Residues That Shape a Minibinder Interface on an Archaeal UPF0248 Protein

The target was the UPF0248 protein HZB03_02475 from Candidatus Woesearchaeota archaeon, in a sequence that may be only one domain of the whole protein. The binder was a minibinder of 93 residues. All structures and binding effects described here were computed from models, and none has been tested at the bench.

Target sequence: MQPIRELLSKIMWDPNENPELYSIFYLDRIKNKLAEVTFEDIISISENFMLITHDDEQVDIPLHRVREVRCEGKLIWQRPKSEMD

Starting binder sequence: GLERELRRLAELIARIRAVRRKHKIPLDAARRELERRRRAGDRSALRTFRRAELRITRSFFSAARKLFRRFRAVRARIAILEAIRSGKLSAAQ

The predicted pose of the binder on its target:
């Protein structure tokens, strides 16, 4: 299973990828549901976090909270249940 | 209409690709420098590369953010226009 950081790096930098077509879904522990992030809302991606704009605030999201990645709505990556904390 | 929005989408894709290409050049150079330093036994090489990678990645997102926003807006309009043409939505929506 491809690590999420490697997937995001590929989406950003592989010349055959189009980051504008992707959505990232992470677990919002306050609302206890998945929240969608598109690349327009990402400020930066580090080794273990992505910094995003959410509801006009900057939020650091641990990459291990990412549950799904979709391309044009199609699921292309999903965190295995064995890796969920 | 629909054809104009499709042309806008293609133009935005091309512009996003150009921004990525511009930022990928220094990233690839930094990656080559990392490889050279690691072969030379430089233990700080990875840390230096990670700092450059973070800076370049942030610069890319800053430069491309408005284009991503426009792309998604145009794609949403295309979806509405296609639904109207197929009869699934009225033109008033």
């Amino acid at each position: 299973m491809q690590p999420i950081r490697e997937l995001l790096s590929k989406i950003m930098w592989d010349p055959n990828e189009n980051p504008e077509l992707y959505s990232i879904f992470y677990l919002d522990r306050i609302k206890n549901k998945l929240a969608e992030v598109t690349f327009e809302d990402i400020i930066s991606i580090s080794e273990n976090f992505m910094l995003i704009t959410h509801d006009d605030e900057q939020v650091d999201i641990p990459l291990h909270r990412v549950r799904e990645v979709r391309c044009e709505g199609k699921l292309i990556w999903q965190r295995p249940k064995s890796e969920m904390d | 209409g629909l054809e104009r929005e499709l042309r806008r989408l293609a133009e935005l894709i091309a512009r996003i690709r150009a921004v990525r290409r511009k930022h990928k050049i220094p990233l690839d150079a930094a990656r080559r420098e990392l490889e050279r330093r690691r072969r030379a036994g430089d233990r700080s090489a990875l840390r230096t590369f990670r700092r450059a990678e973070l800076r370049i990645t942030r610069s890319f997102f800053s430069a491309a953010r408005k284009l991503f926003r426009r792309f998604r807006a145009v794609r949403a309009r295309i979806a509405i226009l296609e639904a109207i043409r197929s009869g699934k939505l009225s033109a008033a929506q």

The target site combined a greasy surface with a charged rim. Met12, Trp13, Phe39, Ile42, Ile43 and Ile45 supplied most of the hydrophobic area, while Glu20, Glu40, Glu47 and Glu72 supplied negative charge and Arg5 a positive one. The loop around Asp14, Pro15 and Glu17 also exposed backbone groups able to hydrogen-bond.

Two binder helices covered this site. On the first, Arg20 hydrogen-bonded to the target backbone at Pro15 and Glu17, and His23, Lys24 and Leu27 lay against target Trp13. On the second, Phe61 filled the hydrophobic surface, Phe68 and Phe71 sat near target Glu20, and Arg65 and Arg72 reached target Glu40. This design was the first baseline.

Trial 1 combined Arg20Tyr/Arg75Met, and predicted binding was much weaker. In the baseline, Arg20 packed against target Trp13 and Pro15 and hydrogen-bonded to the loop backbone, while Arg75 only grazed Glu20, Leu21 and Glu72. The variant could not be placed reliably, so its contacts are unknown. Tyrosine probably could not replace arginine's several hydrogen bonds.

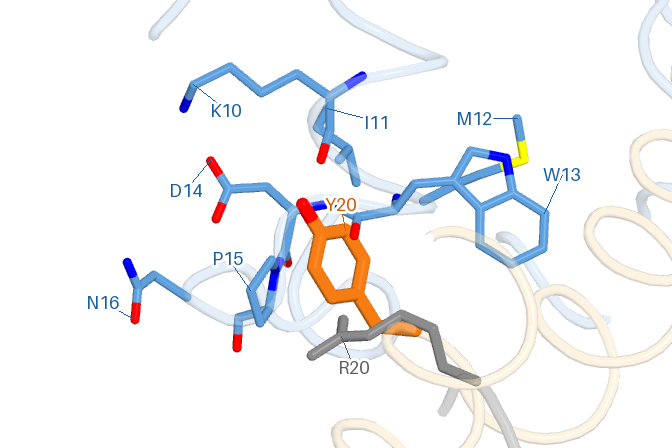
Binder replacement Arg20Tyr near target Trp13, Asp14 and Pro15, with the old side chain gray, the new one orange and the target blue, laid onto the earlier design's pose. The close-ups each come from a single predicted structure, whose polar contacts are dashed; the text goes by what most predictions agree on, which may be fewer bonds.

Trial 2 tested Phe61Val/Phe68Glu, which was predicted to be strongly deleterious. Phe61 had packed against target Met12, Phe39, Ile42, Ile43, Ser44 and Ile45, and Phe68 against Pro19, Glu20, Phe39 and Glu40. Again the model gave no dependable pose. A likely difficulty was Glu68, whose negative charge would have faced target Glu20 and Glu40, but the two effects cannot be separated.

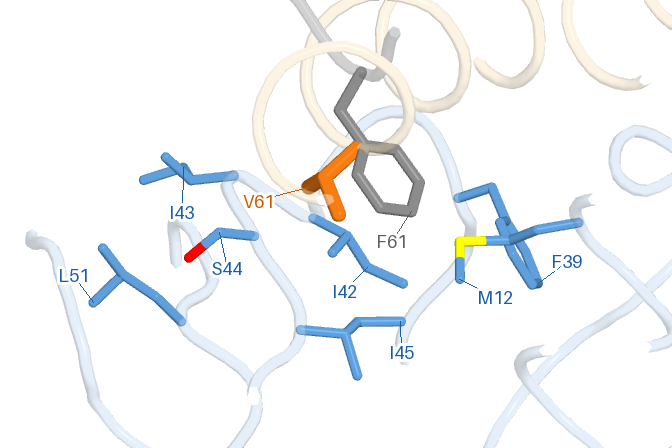
Binder replacement Phe61Val beside target Met12, Phe39, Ile42 and Ile45, laid onto the earlier design's pose.

In trial 3 the replacements were Lys24Glu/Glu53Pro, and the result was a much poorer predicted binder. Lys24 had rested on target Trp13, and Glu53 had formed a salt bridge with target Arg5. No trustworthy pose emerged. Proline disrupts helices and carries no charge, so Glu53Pro may have harmed both the binder's second helix and the salt bridge.

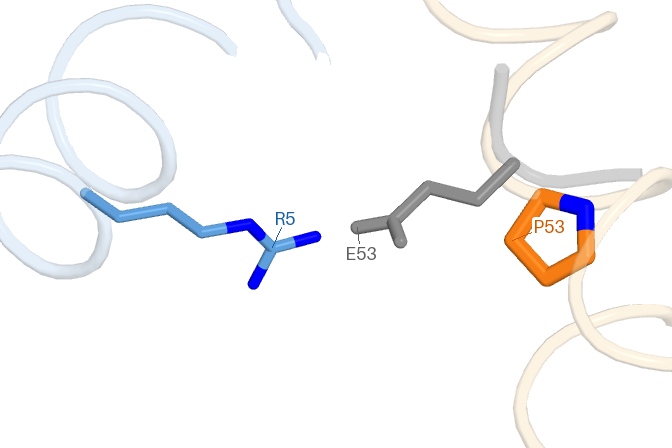
Binder replacement Glu53Pro near target Arg5, laid onto the earlier design's pose.

Trial 4 paired Leu27Ile/Arg65Met, and the modelled interaction got weaker. Ile27 still packed against target Trp13, as leucine had. Arg65 had hydrogen-bonded to the backbone of target Glu40 and to Thr53, whereas Met65 kept no lasting contact with the target. Methionine's uncharged, nonpolar side chain could not make those hydrogen bonds, which may account for the loss. Nearby, Arg20 exchanged its Pro15 contacts for others at Met12 and Pro19.

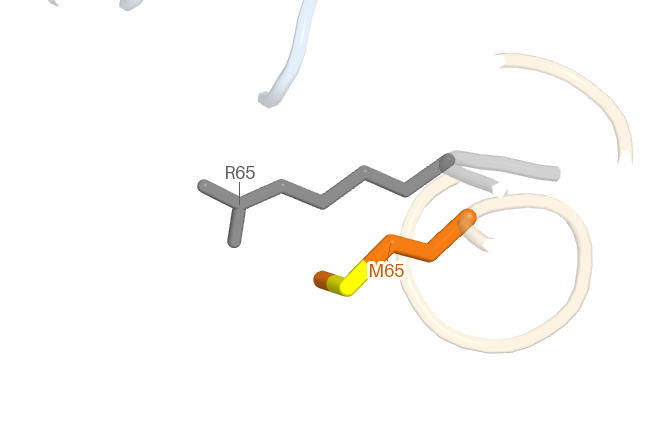
Binder replacement Arg65Met, with the old binder laid onto the new pose and no target residue close enough to be drawn.

Trial 5 brought together Arg20Leu/Phe61Lys, and predicted binding was much weaker. The baseline's Arg20 contacts with the loop and Phe61 contacts with the hydrophobic surface were both at stake, and the variant had no reliable pose to show what replaced them. A charged lysine is poorly suited to a surface made largely of Met12, Phe39, Ile42 and Ile43, so Phe61Lys was a plausible contributor.

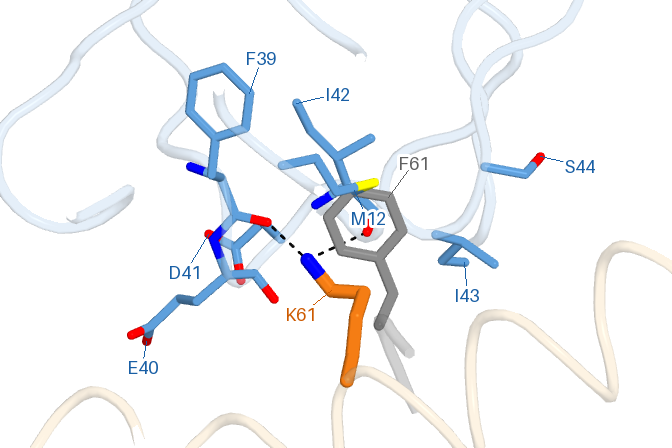
Binder replacement Phe61Lys beside target Met12, Phe39, Ile42 and Ile43.

For trial 6, Phe68Arg/Arg69Glu were introduced together, giving a poorer predicted binder. Arg68 hydrogen-bonded to the target backbone at Phe39, Glu40 and Ile42 and packed on Glu40, but the packing of Phe68 against Pro19, Glu20 and Phe39 was gone. Residue 69 had little contact either way. The whole pose shifted, and Arg20 lost its hydrogen bonds to Pro15 and Glu17. New polar contacts at position 68 perhaps did not repay that rearrangement.

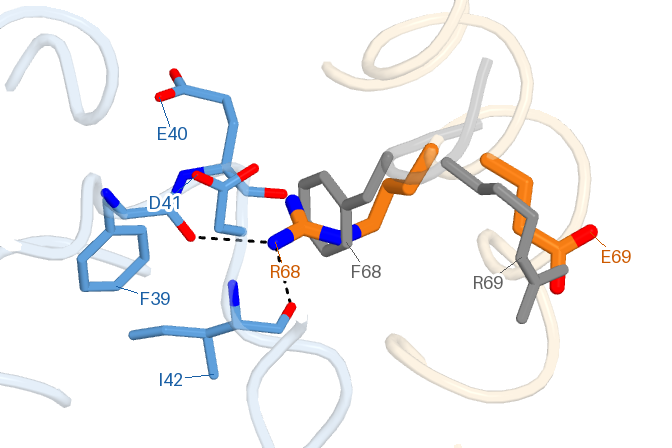
Binder replacements Phe68Arg and Arg69Glu near target Phe39, Glu40 and Ile42, with the old binder laid onto the new pose.

Trial 7 examined Phe61Tyr/Arg65Ala, which was predicted to be strongly deleterious. Tyrosine retained the aromatic ring at position 61 but added a hydroxyl group, while alanine removed the long side chain that had hydrogen-bonded to the backbone of target Glu40. No confident placement was obtained. The loss of Arg65's hydrogen bonds is one reasonable explanation, though the tyrosine may also have contributed.

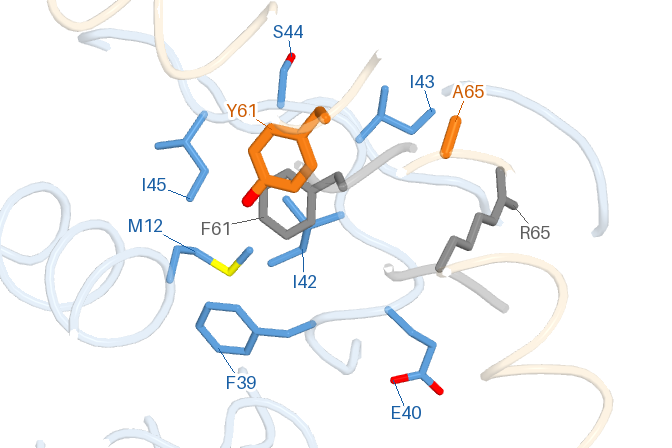
Binder replacements Phe61Tyr and Arg65Ala near target Met12, Phe39, Glu40 and Ile42.

Trial 8 joined Leu54Asp/Phe68Val, and this was a better predicted binder, so both replacements entered the baseline. Leu54 had packed on target Ser46; Asp54 came only loosely near Ser44. Val68 gave up the contact with Pro19 but still packed against Glu20, Phe39 and Glu40. Phe60 now also touched Phe39, and Arg65 gained a hydrogen bond to the backbone of Ile42. The smaller valine may have allowed a closer fit, but the pair was not separated.

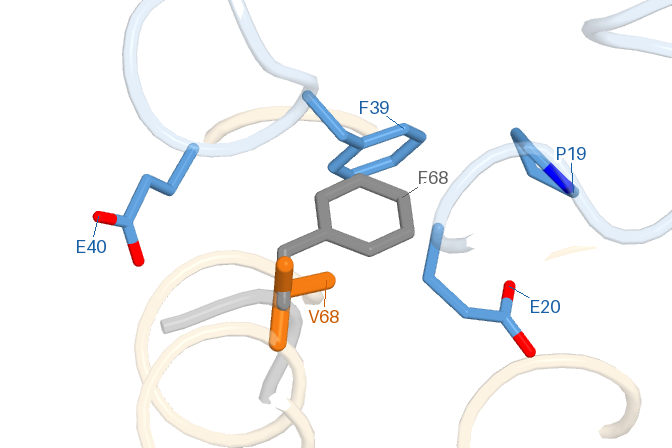
Binder replacement Phe68Val beside target Pro19, Glu20, Phe39 and Glu40.

Trial 9 added Ile13Arg/Phe60Tyr to that design, and the modelled interaction got stronger again. Both were carried forward. Ile13 had barely met target Asn18 and Glu20, whereas Arg13 formed a salt bridge with Glu20. Tyr60 kept the packing on Trp13 and Phe39, added Met12, and hydrogen-bonded to the Met12 backbone. Arg75 also gained a salt bridge with target Glu72. Opposite charge at position 13 and an added polar group at position 60 both offer sensible explanations, with the credit undivided.

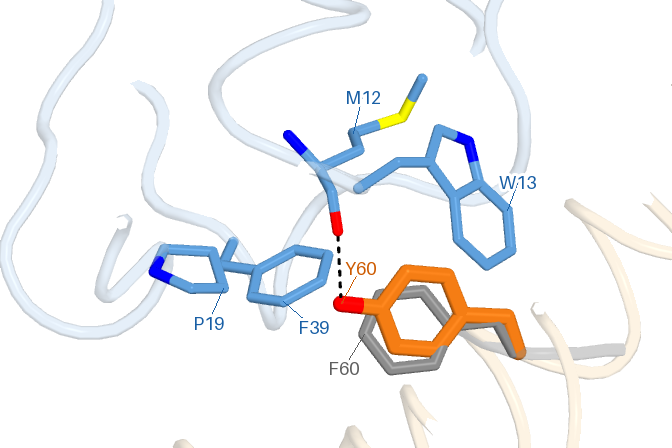
Binder replacement Phe60Tyr near target Met12, Trp13, Pro19 and Phe39.

In trial 10, Thr57Met/Phe71Ile were tried against the new baseline, and predicted binding was much weaker. Met57 gained packing on target Trp13, Ser44 and Ile45, where threonine had made only slight contact. Ile71, however, lost the packing of Phe71 on Glu20 and Leu21. Ile16 also left Glu20, and Arg20 moved from Pro15 toward Met12. The smaller, non-aromatic side chain at position 71 may have covered the target less well.

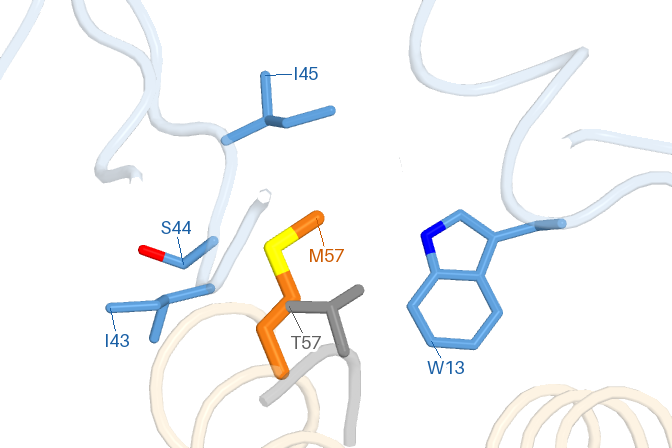
Binder replacement Thr57Met near target Trp13, Ile43, Ser44 and Ile45.

Trial 11 placed Ile25Ala/Thr57Met in the baseline, and the pair was predicted to be neutral. Residue 25 had no steady target contact before or after. Met57 packed on target Ile45, and Asp54 gained a hydrogen bond to Ser44, but Arg72 lost its salt bridge with Glu40. Gains and losses may have roughly cancelled. The baseline stayed as it was.

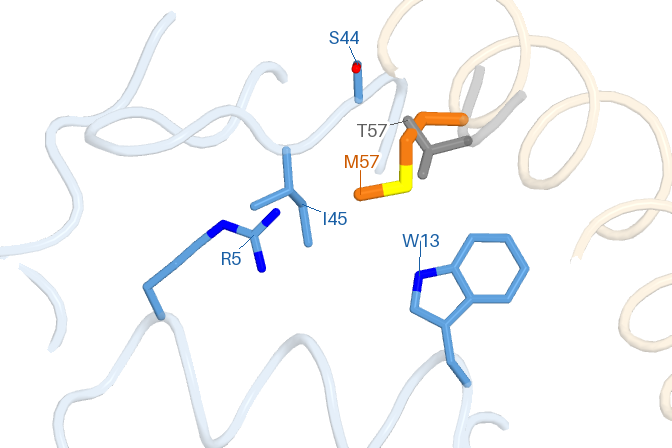
Binder replacement Thr57Met beside target Arg5, Trp13, Ser44 and Ile45.

Trial 12 set Arg20Lys alongside Thr57Met, and the result was a poorer predicted binder. Lys20 kept the positive charge and still hydrogen-bonded to the target backbone, now at Met12, Asp14 and Glu17, but it lost Pro15. Met57 packed on Met12 and Ile45, while Arg17 lost its hydrogen bond to Asn18. Lysine has fewer hydrogen-bonding groups than arginine, which may have made it a less complete substitute here.

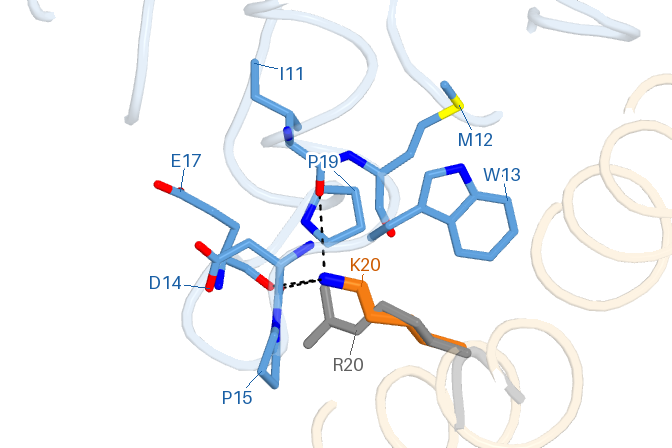
Binder replacement Arg20Lys near target Met12, Trp13, Asp14, Pro15 and Glu17.

Trial 13 combined Glu53Arg/Phe61Ile, with predicted binding essentially unchanged. Arg53 exchanged a salt bridge with target Arg5 for one with Glu47, though it now lay near Arg5's like charge. Ile61 kept its packing on Met12, Phe39 and Ile42 but lost Ile43, Ser44 and Ile45. Isoleucine is still bulky and hydrophobic, which may explain why this smaller surface was tolerated. Neither replacement was adopted.

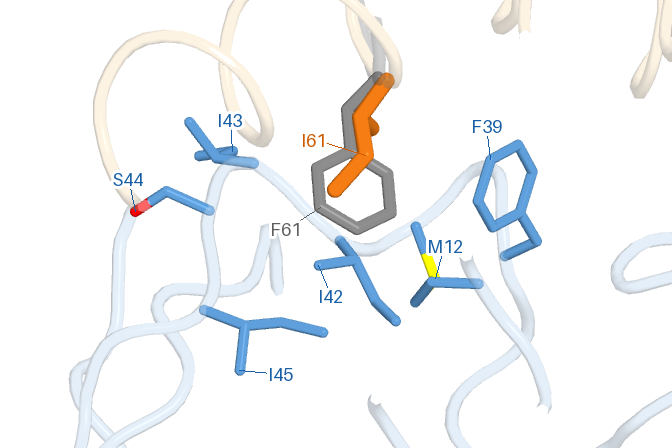
Binder replacement Phe61Ile beside target Met12, Phe39, Ile42, Ile43 and Ile45.

Trial 14 changed Arg13Glu/Arg17Tyr, and the pair was predicted to be strongly deleterious. Glu13 put a negative charge close to target Glu20, where Arg13 had made a salt bridge. Tyr17 packed on Pro15 but gave up the hydrogen bond to Asn18. Elsewhere, Tyr60 lost its packing on Met12. Repulsion between the two glutamates is the most direct explanation, although Tyr17 may have added to it.

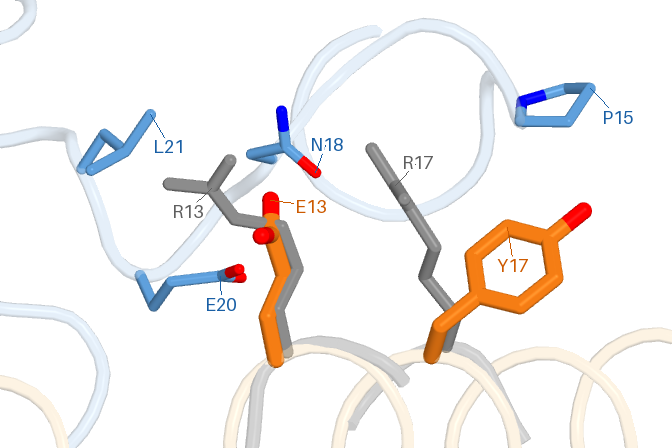
Binder replacements Arg13Glu and Arg17Tyr near target Pro15, Asn18, Glu20 and Leu21.

Trial 15 tested Arg17Ser/Glu53Arg, and the outcome was neutral. Ser17 was too short to keep the hydrogen bond to target Asn18 and made no steady contact. Arg53 again traded Arg5 for a salt bridge with Glu47, and Arg50 packed on Glu47 as well. The new contacts near Glu47 may have offset what was lost.

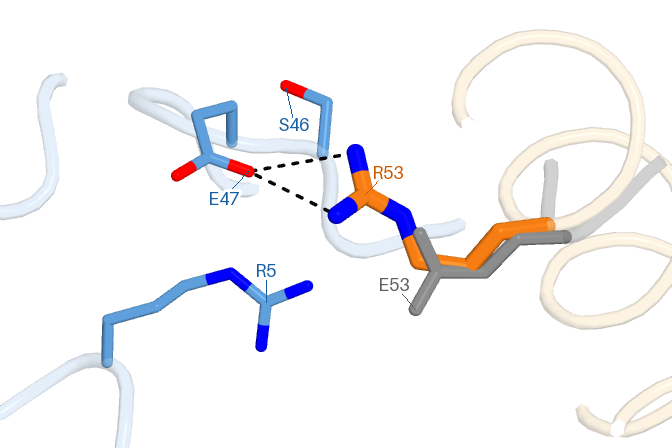
Binder replacement Glu53Arg near target Arg5, Ser46 and Glu47.

Trial 16 introduced Arg13His/Arg50Lys, and predicted binding was about the same. His13 packed on target Asn18 and hydrogen-bonded to Glu20 in place of the salt bridge. Lys50 only brushed Glu47, with which Arg50 had formed a salt bridge. Histidine's retained polar contact with Glu20 may have helped to limit the cost.

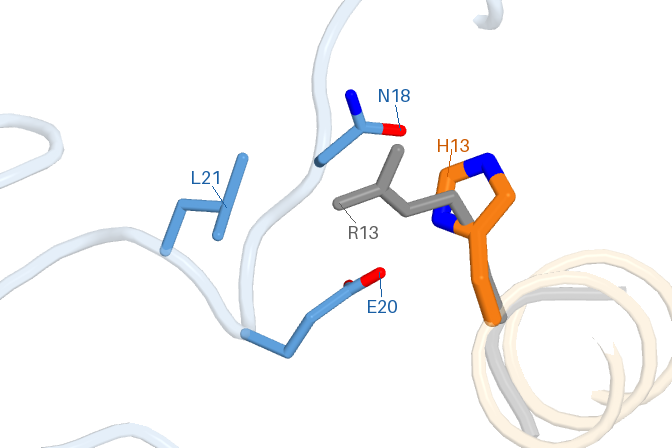
Binder replacement Arg13His near target Asn18, Glu20 and Leu21.

The best design was therefore the baseline set in trial 9, which carried Ile13Arg, Leu54Asp, Phe60Tyr and Phe68Val. It was a much stronger predicted binder than the starting design, and its modelled interface was confident.

Final binder sequence: GLERELRRLAELRARIRAVRRKHKIPLDAARRELERRRRAGDRSALRTFRRAEDRITRSYFSAARKLVRRFRAVRARIAILEAIRSGKLSAAQ

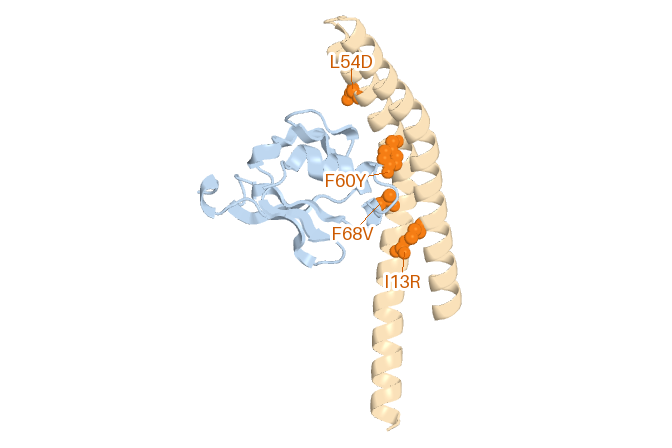
The whole final complex, with the target pale blue, the binder pale orange, and the replaced side chains at positions 13, 54, 60 and 68 as orange spheres.

For this target, the predictions favor a hydrophobic center with well-placed positive charges around it. Binder position 61 should carry a large hydrophobic side chain: phenylalanine was kept, isoleucine appeared tolerable, and the combinations containing valine, lysine or tyrosine fared badly. Position 60 suits an aromatic residue, with tyrosine adding a hydrogen bond to the Met12 backbone. Position 68 seems to want a modest hydrophobic side chain such as valine rather than a charged one. Phenylalanine at 71 is worth keeping, since Thr57Met was neutral in one other pairing, which casts suspicion on Phe71Ile without proving it.

Arginine is favored at position 20, where it meets Trp13 and the nearby loop backbone; every combination that replaced it was predicted to be worse. Arginine at 65 likewise reaches the backbone near Glu40. At position 13, a side chain that can pair with Glu20 is preferred, and an acid is best avoided. Positions 17 and 53 look more forgiving, as serine and arginine there came through neutral trials, but proline within the helix at 53 is a poor risk. Because every trial changed two residues at once, these lessons are guides to further testing, not settled effects of single residues.